Editing a minibinder against a TfoX N-terminal domain protein

The target is a bacterial protein containing a TfoX N-terminal domain. Its site is made mostly of strands and loops, where aromatic and aliphatic side chains lie among lysines and arginines.

The target sequence: MAKFFSLTWAFEAFEDSPTFFTKRMFGGLAAYVEGKMVLVIFENPDDREYRGKVYNFDLWNGILLPLERKVHATLINDFPELINHPVLPKWLYLPMSNEYFETTIETISSLIAKNDPRFGIYPQTKTSKKLKKKK

The starting design, a helical minibinder of 85 residues: GIEEELEKIFEEVIEKYQNGEDEEELAREFVEKMLEIMSPKDAKKALKDKIFDIAENDDFEGSYIILFFFLYGELEELLEEEEEQ

Predicted structure:
């Protein structure tokens, strides 16, 4: 039976784009627009421990934002509820338990729909330099 | 042993990825290679351990996380497909 995701409303502002698609990964569902992975939903509650530390929020139950470090400061300034993910600290995360979860994600989804350049990373693709290597 | 074979699988998938092969196609190919040498439960654990090993570096290479996320996702889809049969 295919896994059902209830957080797909997070994609509503951009899911009608002709470039939109999703992919399953690591127990979550990643959304792509314009060739970028812009948002990953996770719905796996009750996993709060990493490297002996127990967090007061679920580590894989919320929204992960893959992005570059250079945009962290501006995004955290605009959305102080965003944190670095404890396992993947290069990316930002908002646990579903956060009281601003719905309003923050709706705003971020709108920004993604407007092609805000702070969101998303391109998957690694062939580089012309690596393809041109002798071996 | 099995640990040595797994290291070869991970080294090869990373090398092909660095050479520009598509992560989705690599996931299909290399999950099958893993299942030739280990159970699905062991393969899930191996992939999770690999993801966490990469993430130990705060400046982790995001593309490698995505690659192993894809392998894990492909394994999940294959197991769901078999249960439906």
């Amino acid at each position: 039976m295919a896994k059902f995701f209830s957080l797909t409303w997070a994609f509503e502002a951009f899911e009608d784009s002709p470039t939109f698609f999703t992919k399953r990964m690591f127990g979550g569902l990643a959304a792509y627009v314009e060739g970028k992975m812009v948002l990953v939903i996770f719905e796996n509650p009750d996993d709060r421990e990493y490297r002996g530390k127990v967090y007061n929020f679920d580590l894989w139950n919320g929204i992960l934002l893959p992005l570059e470090r250079k945009v962290h400061a501006t995004l955290i300034n605009d959305f102080p509820e965003l944190i670095n993910h404890p396992v993947l600290p290069k990316w930002l995360y908002l646990p579903m338990s956060n009281e601003y979860f719905e309003t923050t994600i709706e705003t971020i989804s709108s920004l993604i729909a407007k092609n805000d350049p702070r969101f998303g990373i391109y998957p690694q693709t062939k580089t012309s330099k690596k393809l041109k290597k002798k071996k | 042993g099995i640990e040595e074979e797994l290291e070869k699988i991970f080294e090869e998938v990373i090398e092909k990825y660095q050479n520009g092969e598509d992560e989705e196609e690599l996931a299909r190919e290399f999950v099958e290679k893993m299942l030739e040498i280990m159970s699905p439960k062991d393969a899930k654990k191996a992939l999770k351990d690999k993801i966490f090993d990469i993430a130990e570096n705060d400046d982790f290479e995001g593309s490698y996380i995505i690659l192993f996320f894809f392998l894990y996702g492909e394994l999940e889809e294959l197991l769901e497909e078999e249960e439906e049969q």

At the outset, the binder's third and fourth helices and the loop between them make most of the contacts, covering target residues such as M25, F26, V87, L88 and W91. All structures and outcomes here are computed, so any change in binding is a prediction rather than a measurement. Each variant is made from the working design, meaning the best one so far.

1. What does K48I+Y72I do, when binder K48 in helix 3 and Y72 in helix 4 both rest against target F26? The modelled interface deteriorates sharply, and the variant is dropped. No reliable placement of the binder emerges, so there are no new contacts to examine. Short, branched isoleucines may fail to enclose the target's ring, but the effects of the edits cannot be separated.

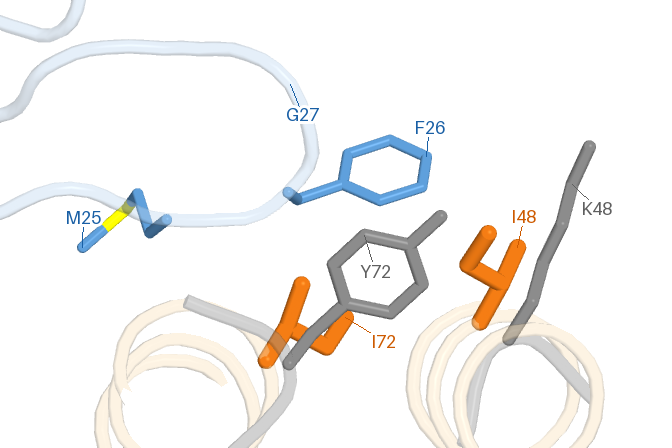
K48I+Y72I near target M25, F26 and G27, with old side chains in gray, new ones in orange and target residues in blue. Throughout, dashed lines are the polar contacts of just the one model drawn; some don't hold up in repeat predictions, and the text doesn't count them.

2. Binder F60, in the loop before helix 4, touches target L88, P89, K90 and W91, and its backbone hydrogen-bonds to that lysine. What follows from F60E? Predicted binding is about the same, and F60 stays. The glutamate finds no lasting partner, and binder D58 loses its backbone hydrogen bond to target R69. The contacts do not explain why these losses cost so little.

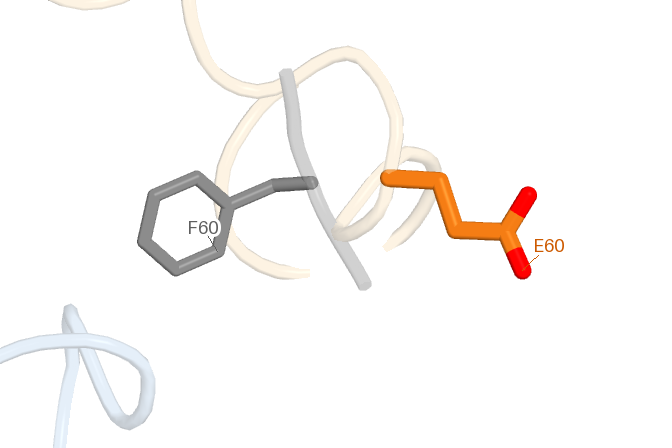
F60E, with the old binder overlaid on the new pose and no target residue near enough to draw.

3. How does F52I fare in helix 3, where the binder's phenylalanine lies against target Y50 and V87? It comes out behind in the prediction and is set aside. Isoleucine reaches the same residues, but the binder shifts, parting its A55 from target V87 and its F60 from target P89. A flat ring probably seats this helix better than a branched side chain.

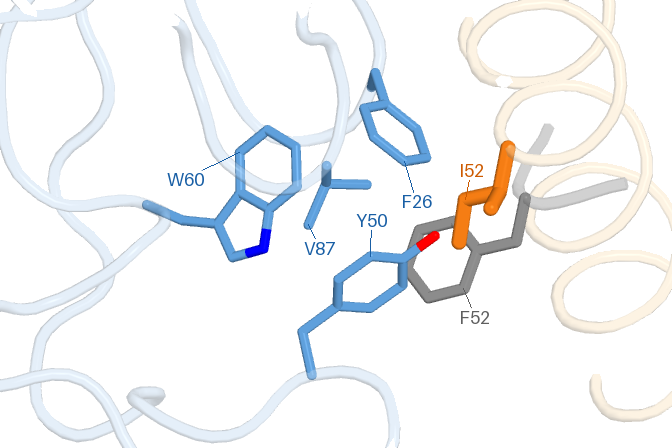
F52I among target F26, Y50, W60 and V87.

4. In helix 4, binder E76 forms a salt bridge with target R24 and a hydrogen bond to the backbone of target G27. What if E76D shortens it? The modelled interface holds roughly level, so E76 remains. Aspartate only grazes those partners, which suggests that a nearby negative charge may be enough without the exact bonding geometry.

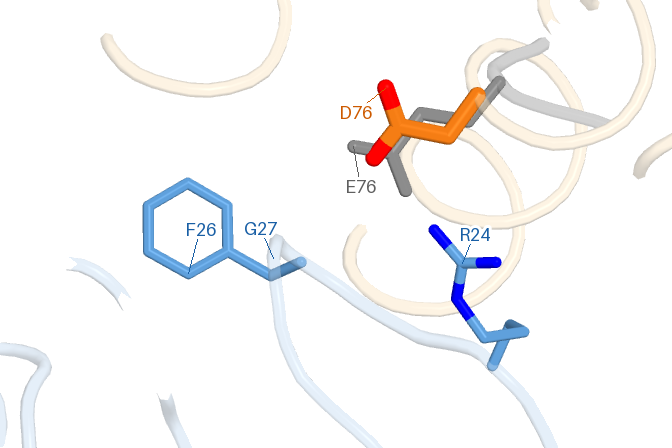
E76D beside target R24, F26 and G27.

5. What comes of F52Y, which adds a hydroxyl to the binder ring touching target Y50 and V87? The modelled interface improves, and this becomes the working design. Tyrosine keeps those neighbours and also meets target W60, hydrogen-bonding to it, while binder K48 gains a salt bridge with target D47. Keeping the ring while adding a polar anchor probably outweighs the bonds lost at binder D58 and F60.

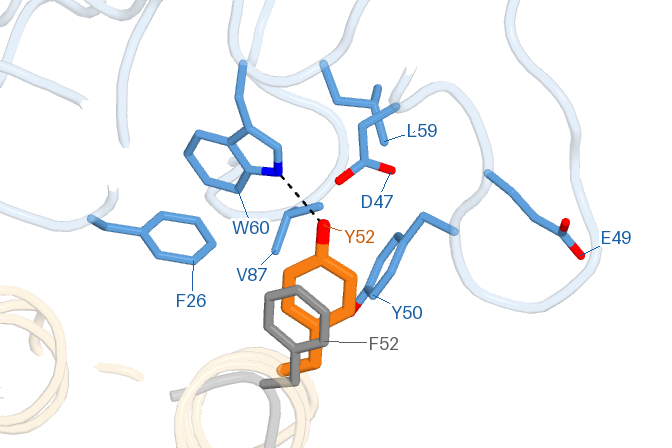
F52Y with nearby target residues including D47, Y50, W60 and V87.

6. Binder E23 in helix 2 has no lasting contact, and binder E84 near the end of helix 4 touches target M1. Where does E23L+E84Y lead? The pair is predicted to improve binding, and both edits are carried forward. The leucine settles against target P123 and its backbone hydrogen-bonds to target Q124, as does that of binder E21. The tyrosine has no regular partner, making E23L the likelier contributor, though neither edit is tested alone.

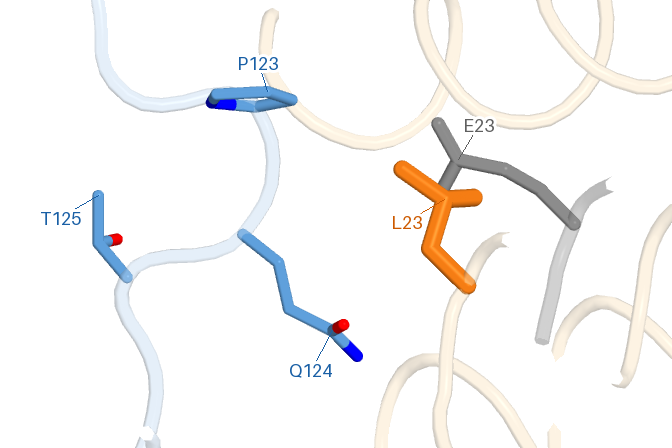
E23L alongside target P123, Q124 and T125.

7. What happens with E56P, replacing a helix 3 glutamate that forms a salt bridge with target R51? The prediction hardly moves, and the working design stands. Proline still touches the arginine but cannot pair with its charge, while binder K48 regains a salt bridge to target D47. The lost bridge may be worth little, as is common for those exposed to water, or the regained one may offset it.

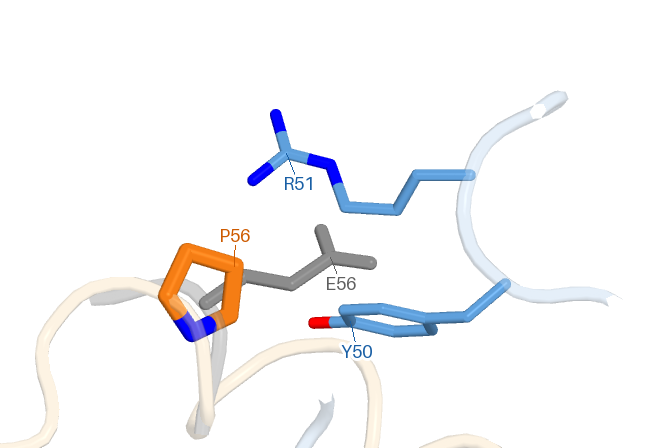
E56P next to target Y50 and R51.

8. The backbone of binder loop residue E21 bonds to target Q124, and binder G73 in helix 4 just brushes target R24, M25 and F26. How does E21F+G73W turn out? It falls far behind in the prediction and is discarded. The model cannot settle on a bound arrangement. Tryptophan may be too large where glycine lets the helix approach the target, although the loop edit could also be responsible.

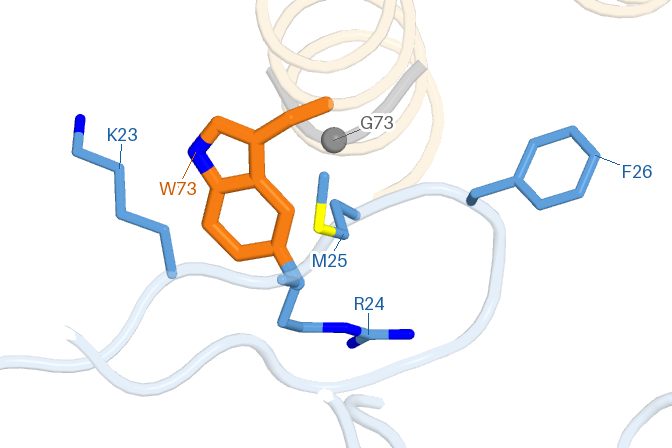
G73W facing target K23, R24, M25 and F26.

9. What about E24F+Y52R, given that binder E24 in helix 2 touches target K23, and binder Y52 sits among target F26, Y50, W60 and V87? The pair is predicted to impair binding and is not kept. The new phenylalanine reaches target F21, K23 and Y32, but the arginine holds none of the tyrosine's contacts. Leaving that largely aromatic patch is the likely cost, in keeping with F52I, though E24F may contribute.

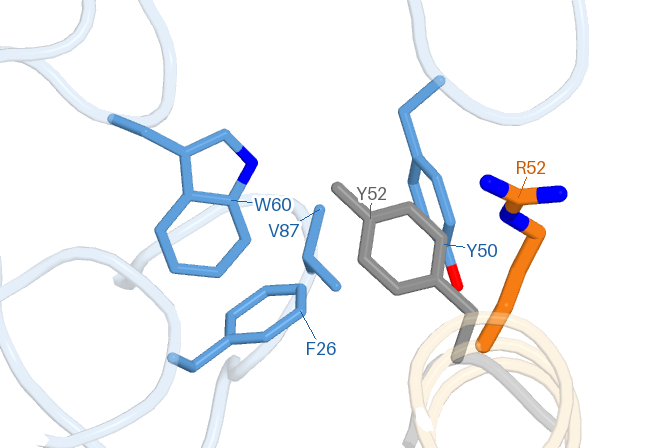
Y52R with target F26, Y50, W60 and V87.

10. Binder K44 in helix 3 makes no sustained contact with the target. What is the effect of K44M? Predicted binding is essentially unchanged, and the lysine stays. Methionine finds no partner either, presumably because this position lies too far from the target for its chemistry to matter.

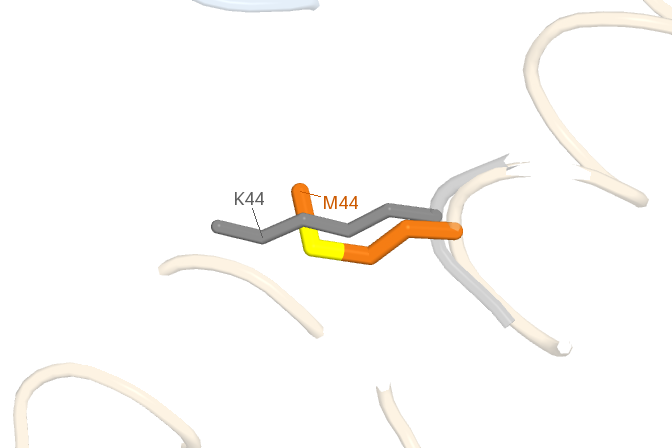
K44M, with no target residue within drawing distance.

11. What does E76Y bring, putting a ring in place of the binder glutamate that bonds to target R24 and the G27 backbone? The modelled interface deteriorates greatly, so the glutamate is retained. Tyrosine still leans on the arginine, but the salt bridge and hydrogen bond are gone, and binder E74 loses its bridge to target K23. Since aspartate is tolerated here, the missing negative charge is the likely cause.

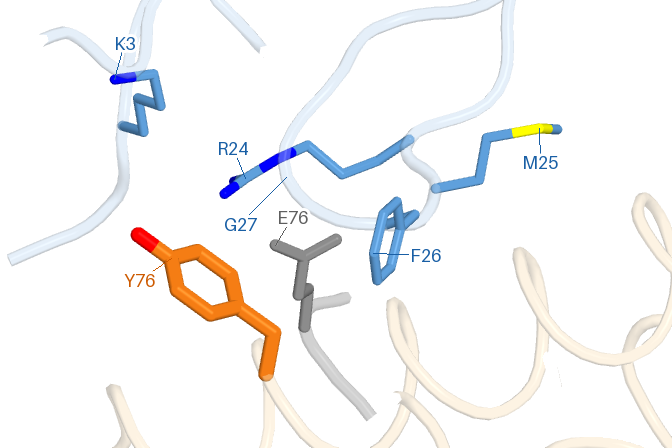
E76Y near target K3, R24, M25, F26 and G27.

12. Binder G62, early in helix 4, makes only glancing contact with target K90. How does G62D compare? It comes out ahead in the prediction and joins the working design. Aspartate forms a salt bridge with that lysine, hydrogen-bonds to target W91 and lies against both this tryptophan and target I121. A short acid seems well matched to the spot, even though binder E21 and L23 lose their backbone bonds to target Q124.

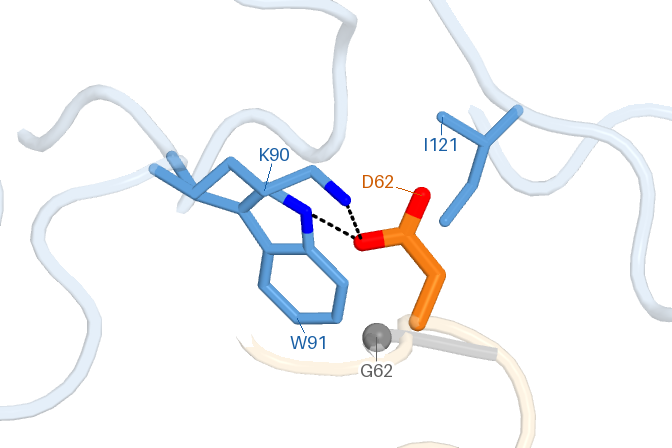
G62D with target K90, W91 and I121.

13. Binder I51 in helix 3 touches target F26, while binder E76 still engages target R24 and G27. What results from I51M+E76R? The variant is predicted to impair binding severely and is dropped. Methionine keeps the isoleucine's contact, but the arginine bonds to target N44 instead of the glutamate's partners, and binder Y52 loses its hydrogen bond to target W60. Reversing the charge beside target R24 is a plausible cause, consistent with the other edits there, although I51M cannot be cleared.

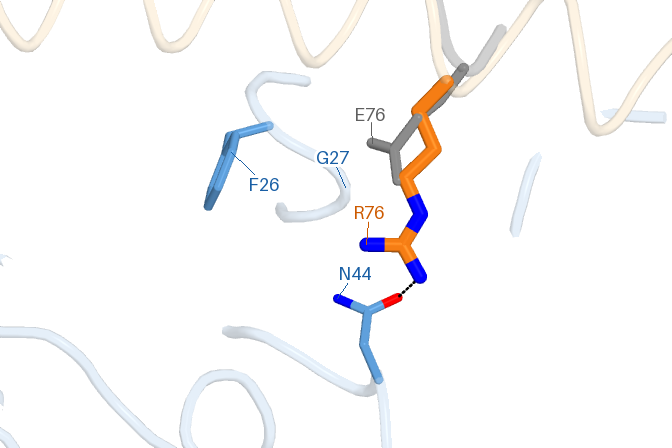
E76R near target F26, G27 and N44, with the old binder overlaid on the new pose.

14. What happens when A55G removes the helix 3 methyl group that rests on target V87? The variant finishes about even in the prediction, and alanine stays. Glycine only skims target V87, L88 and P89, so the methyl's contact appears to contribute little.

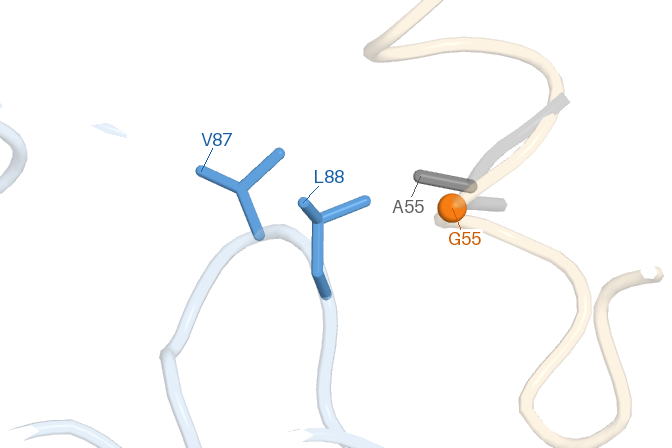
A55G beside target V87 and L88.

15. In helix 4, binder I65 touches target L88 and W91. Binder F69 nestles among those same residues and target M25, F26, F42 and L64, bonding backbone to backbone with F26. How does I65V+F69W fare? It comes out far behind in the prediction and is set aside. The new side chains keep the same neighbours, but the backbone bond disappears. The larger ring may hold the helix out of position, or valine may fill its space less well; this variant cannot distinguish the two.

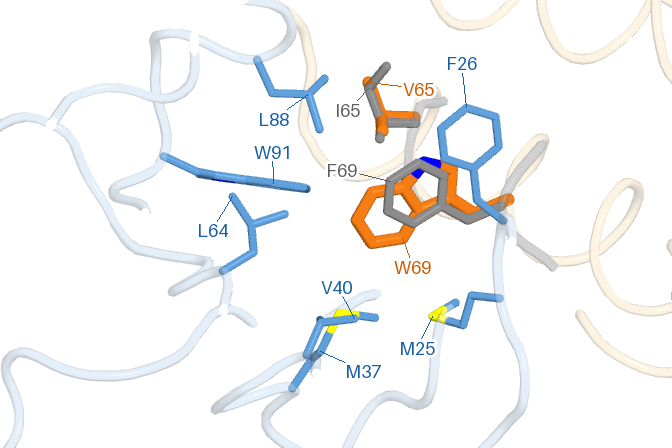
I65V+F69W among target residues including M25, F26, L64, L88 and W91.

16. Binder D62 pairs with target K90, hydrogen-bonds to target W91 and touches target I121. What does D62I change? The modelled interface deteriorates, and aspartate keeps its place. Isoleucine retains only nonpolar contact with the tryptophan. Read alongside G62D, this suggests that the position rewards charge and hydrogen bonding more than simple bulk.

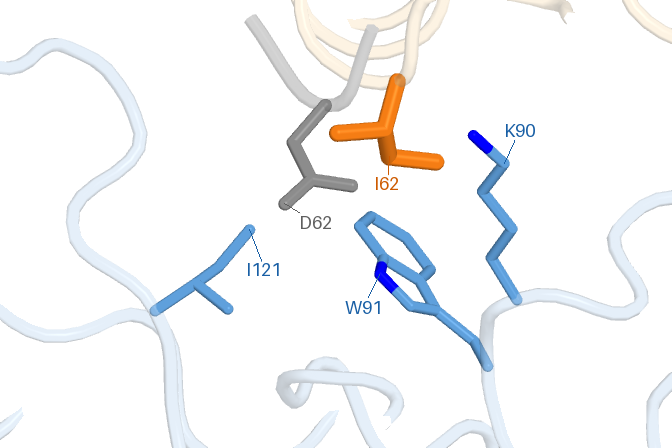
D62I with target K90, W91 and I121.

17. Where does E24I+I66Y lead, when binder E24 has a salt bridge to target K23, and binder I66 in helix 4 meets target M37, I121 and P123? It is predicted to impair binding, so neither edit is kept. The new isoleucine touches target K23 and T125 without a charge pair, and the tyrosine trades target M37 and P123 for W91. The lost bridge, a poorer fit for the ring, or both could account for the result.

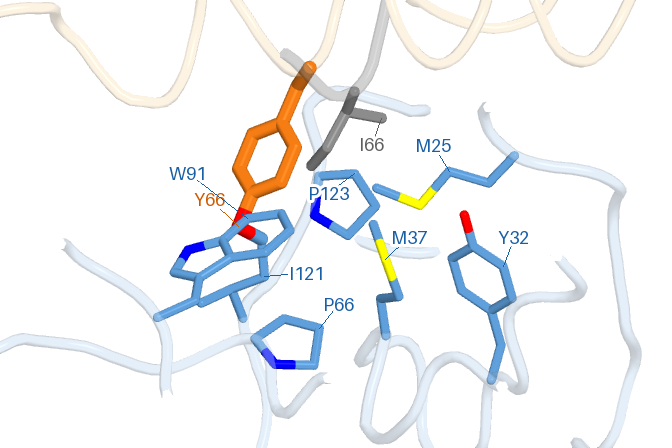
I66Y amid target residues including M37, W91, I121 and P123.

18. Binder Y17 in helix 1 hydrogen-bonds to the backbone of target Q124, a residue that binder S63 in helix 4 scarcely reaches. What comes of Y17V+S63N? The modelled interface improves, and both edits enter the working design. Asparagine now bonds to that backbone, while the backbones of binder V17 and E21 also bond to the glutamine. Binder G20 and D22 gain contacts with target K129 and T125, respectively. Together the edits may let this stretch of the target lie closer, but neither can be credited alone.

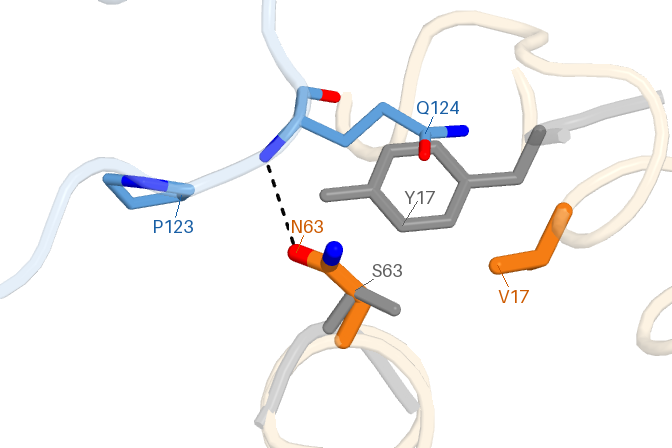
Y17V+S63N beside target P123 and Q124.

19. What does K16G do in helix 1, where the binder's lysine has no regular target partner? Predicted binding stays much the same, and the edit is not adopted. Glycine makes only faint contact with target Q124, suggesting that this side chain matters little to the interface.

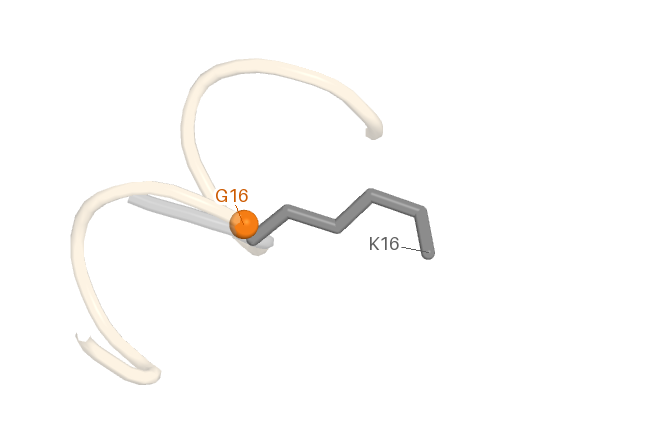
K16G, with no target residue close enough to show.

The best design overall is variant 18, which carries Y17V+E23L+F52Y+G62D+S63N+E84Y. It comes out far ahead of the starting design in the prediction, and its interface is modelled with confidence.

Its sequence: GIEEELEKIFEEVIEKVQNGEDLEELAREFVEKMLEIMSPKDAKKALKDKIYDIAENDDFEDNYIILFFFLYGELEELLEEEEYQ

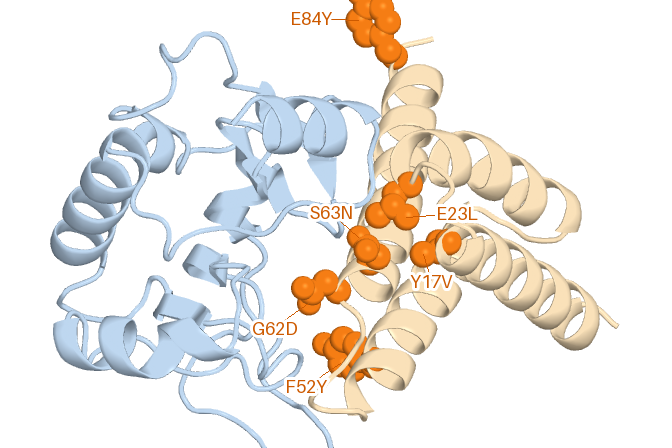
The whole final complex, with the target in pale blue, the binder in pale orange and side chains that differ from the start as orange spheres.

What, then, does this target want from a binder? The predictions favor a closely fitted nonpolar centre. Binder F69 lies against target M25, F26, F42 and L88, with binder I65 and I66 alongside, while binder K48, I51 and Y72 surround target F26. The evidence for these residues comes from paired edits, so it supports the arrangement more firmly than any one member.

Around that centre, single edits give clearer guidance. The predictions favor tyrosine at binder position 52, offering a ring to target Y50 and V87 and a hydrogen bond to target W60. They also favor aspartate at position 62, facing target K90 and W91, and either acidic residue at position 76, facing target R24. Near target Q124, they favor the combination of binder V17, L23 and N63, whose hydrogen bonds largely involve backbone atoms.

The changes to avoid, on these predictions, are removing the acid at binder position 62 or 76 and giving up the ring at 52. Tryptophan at 69 or 73, tyrosine at 66 and isoleucines at 48 and 72 are also suspect, though each appears only in a pair. The edits tried at binder positions 16, 44, 55, 56 and 60 make little predicted difference, even though the last three touch the target, so a modelled contact alone does not show that a residue carries the interface.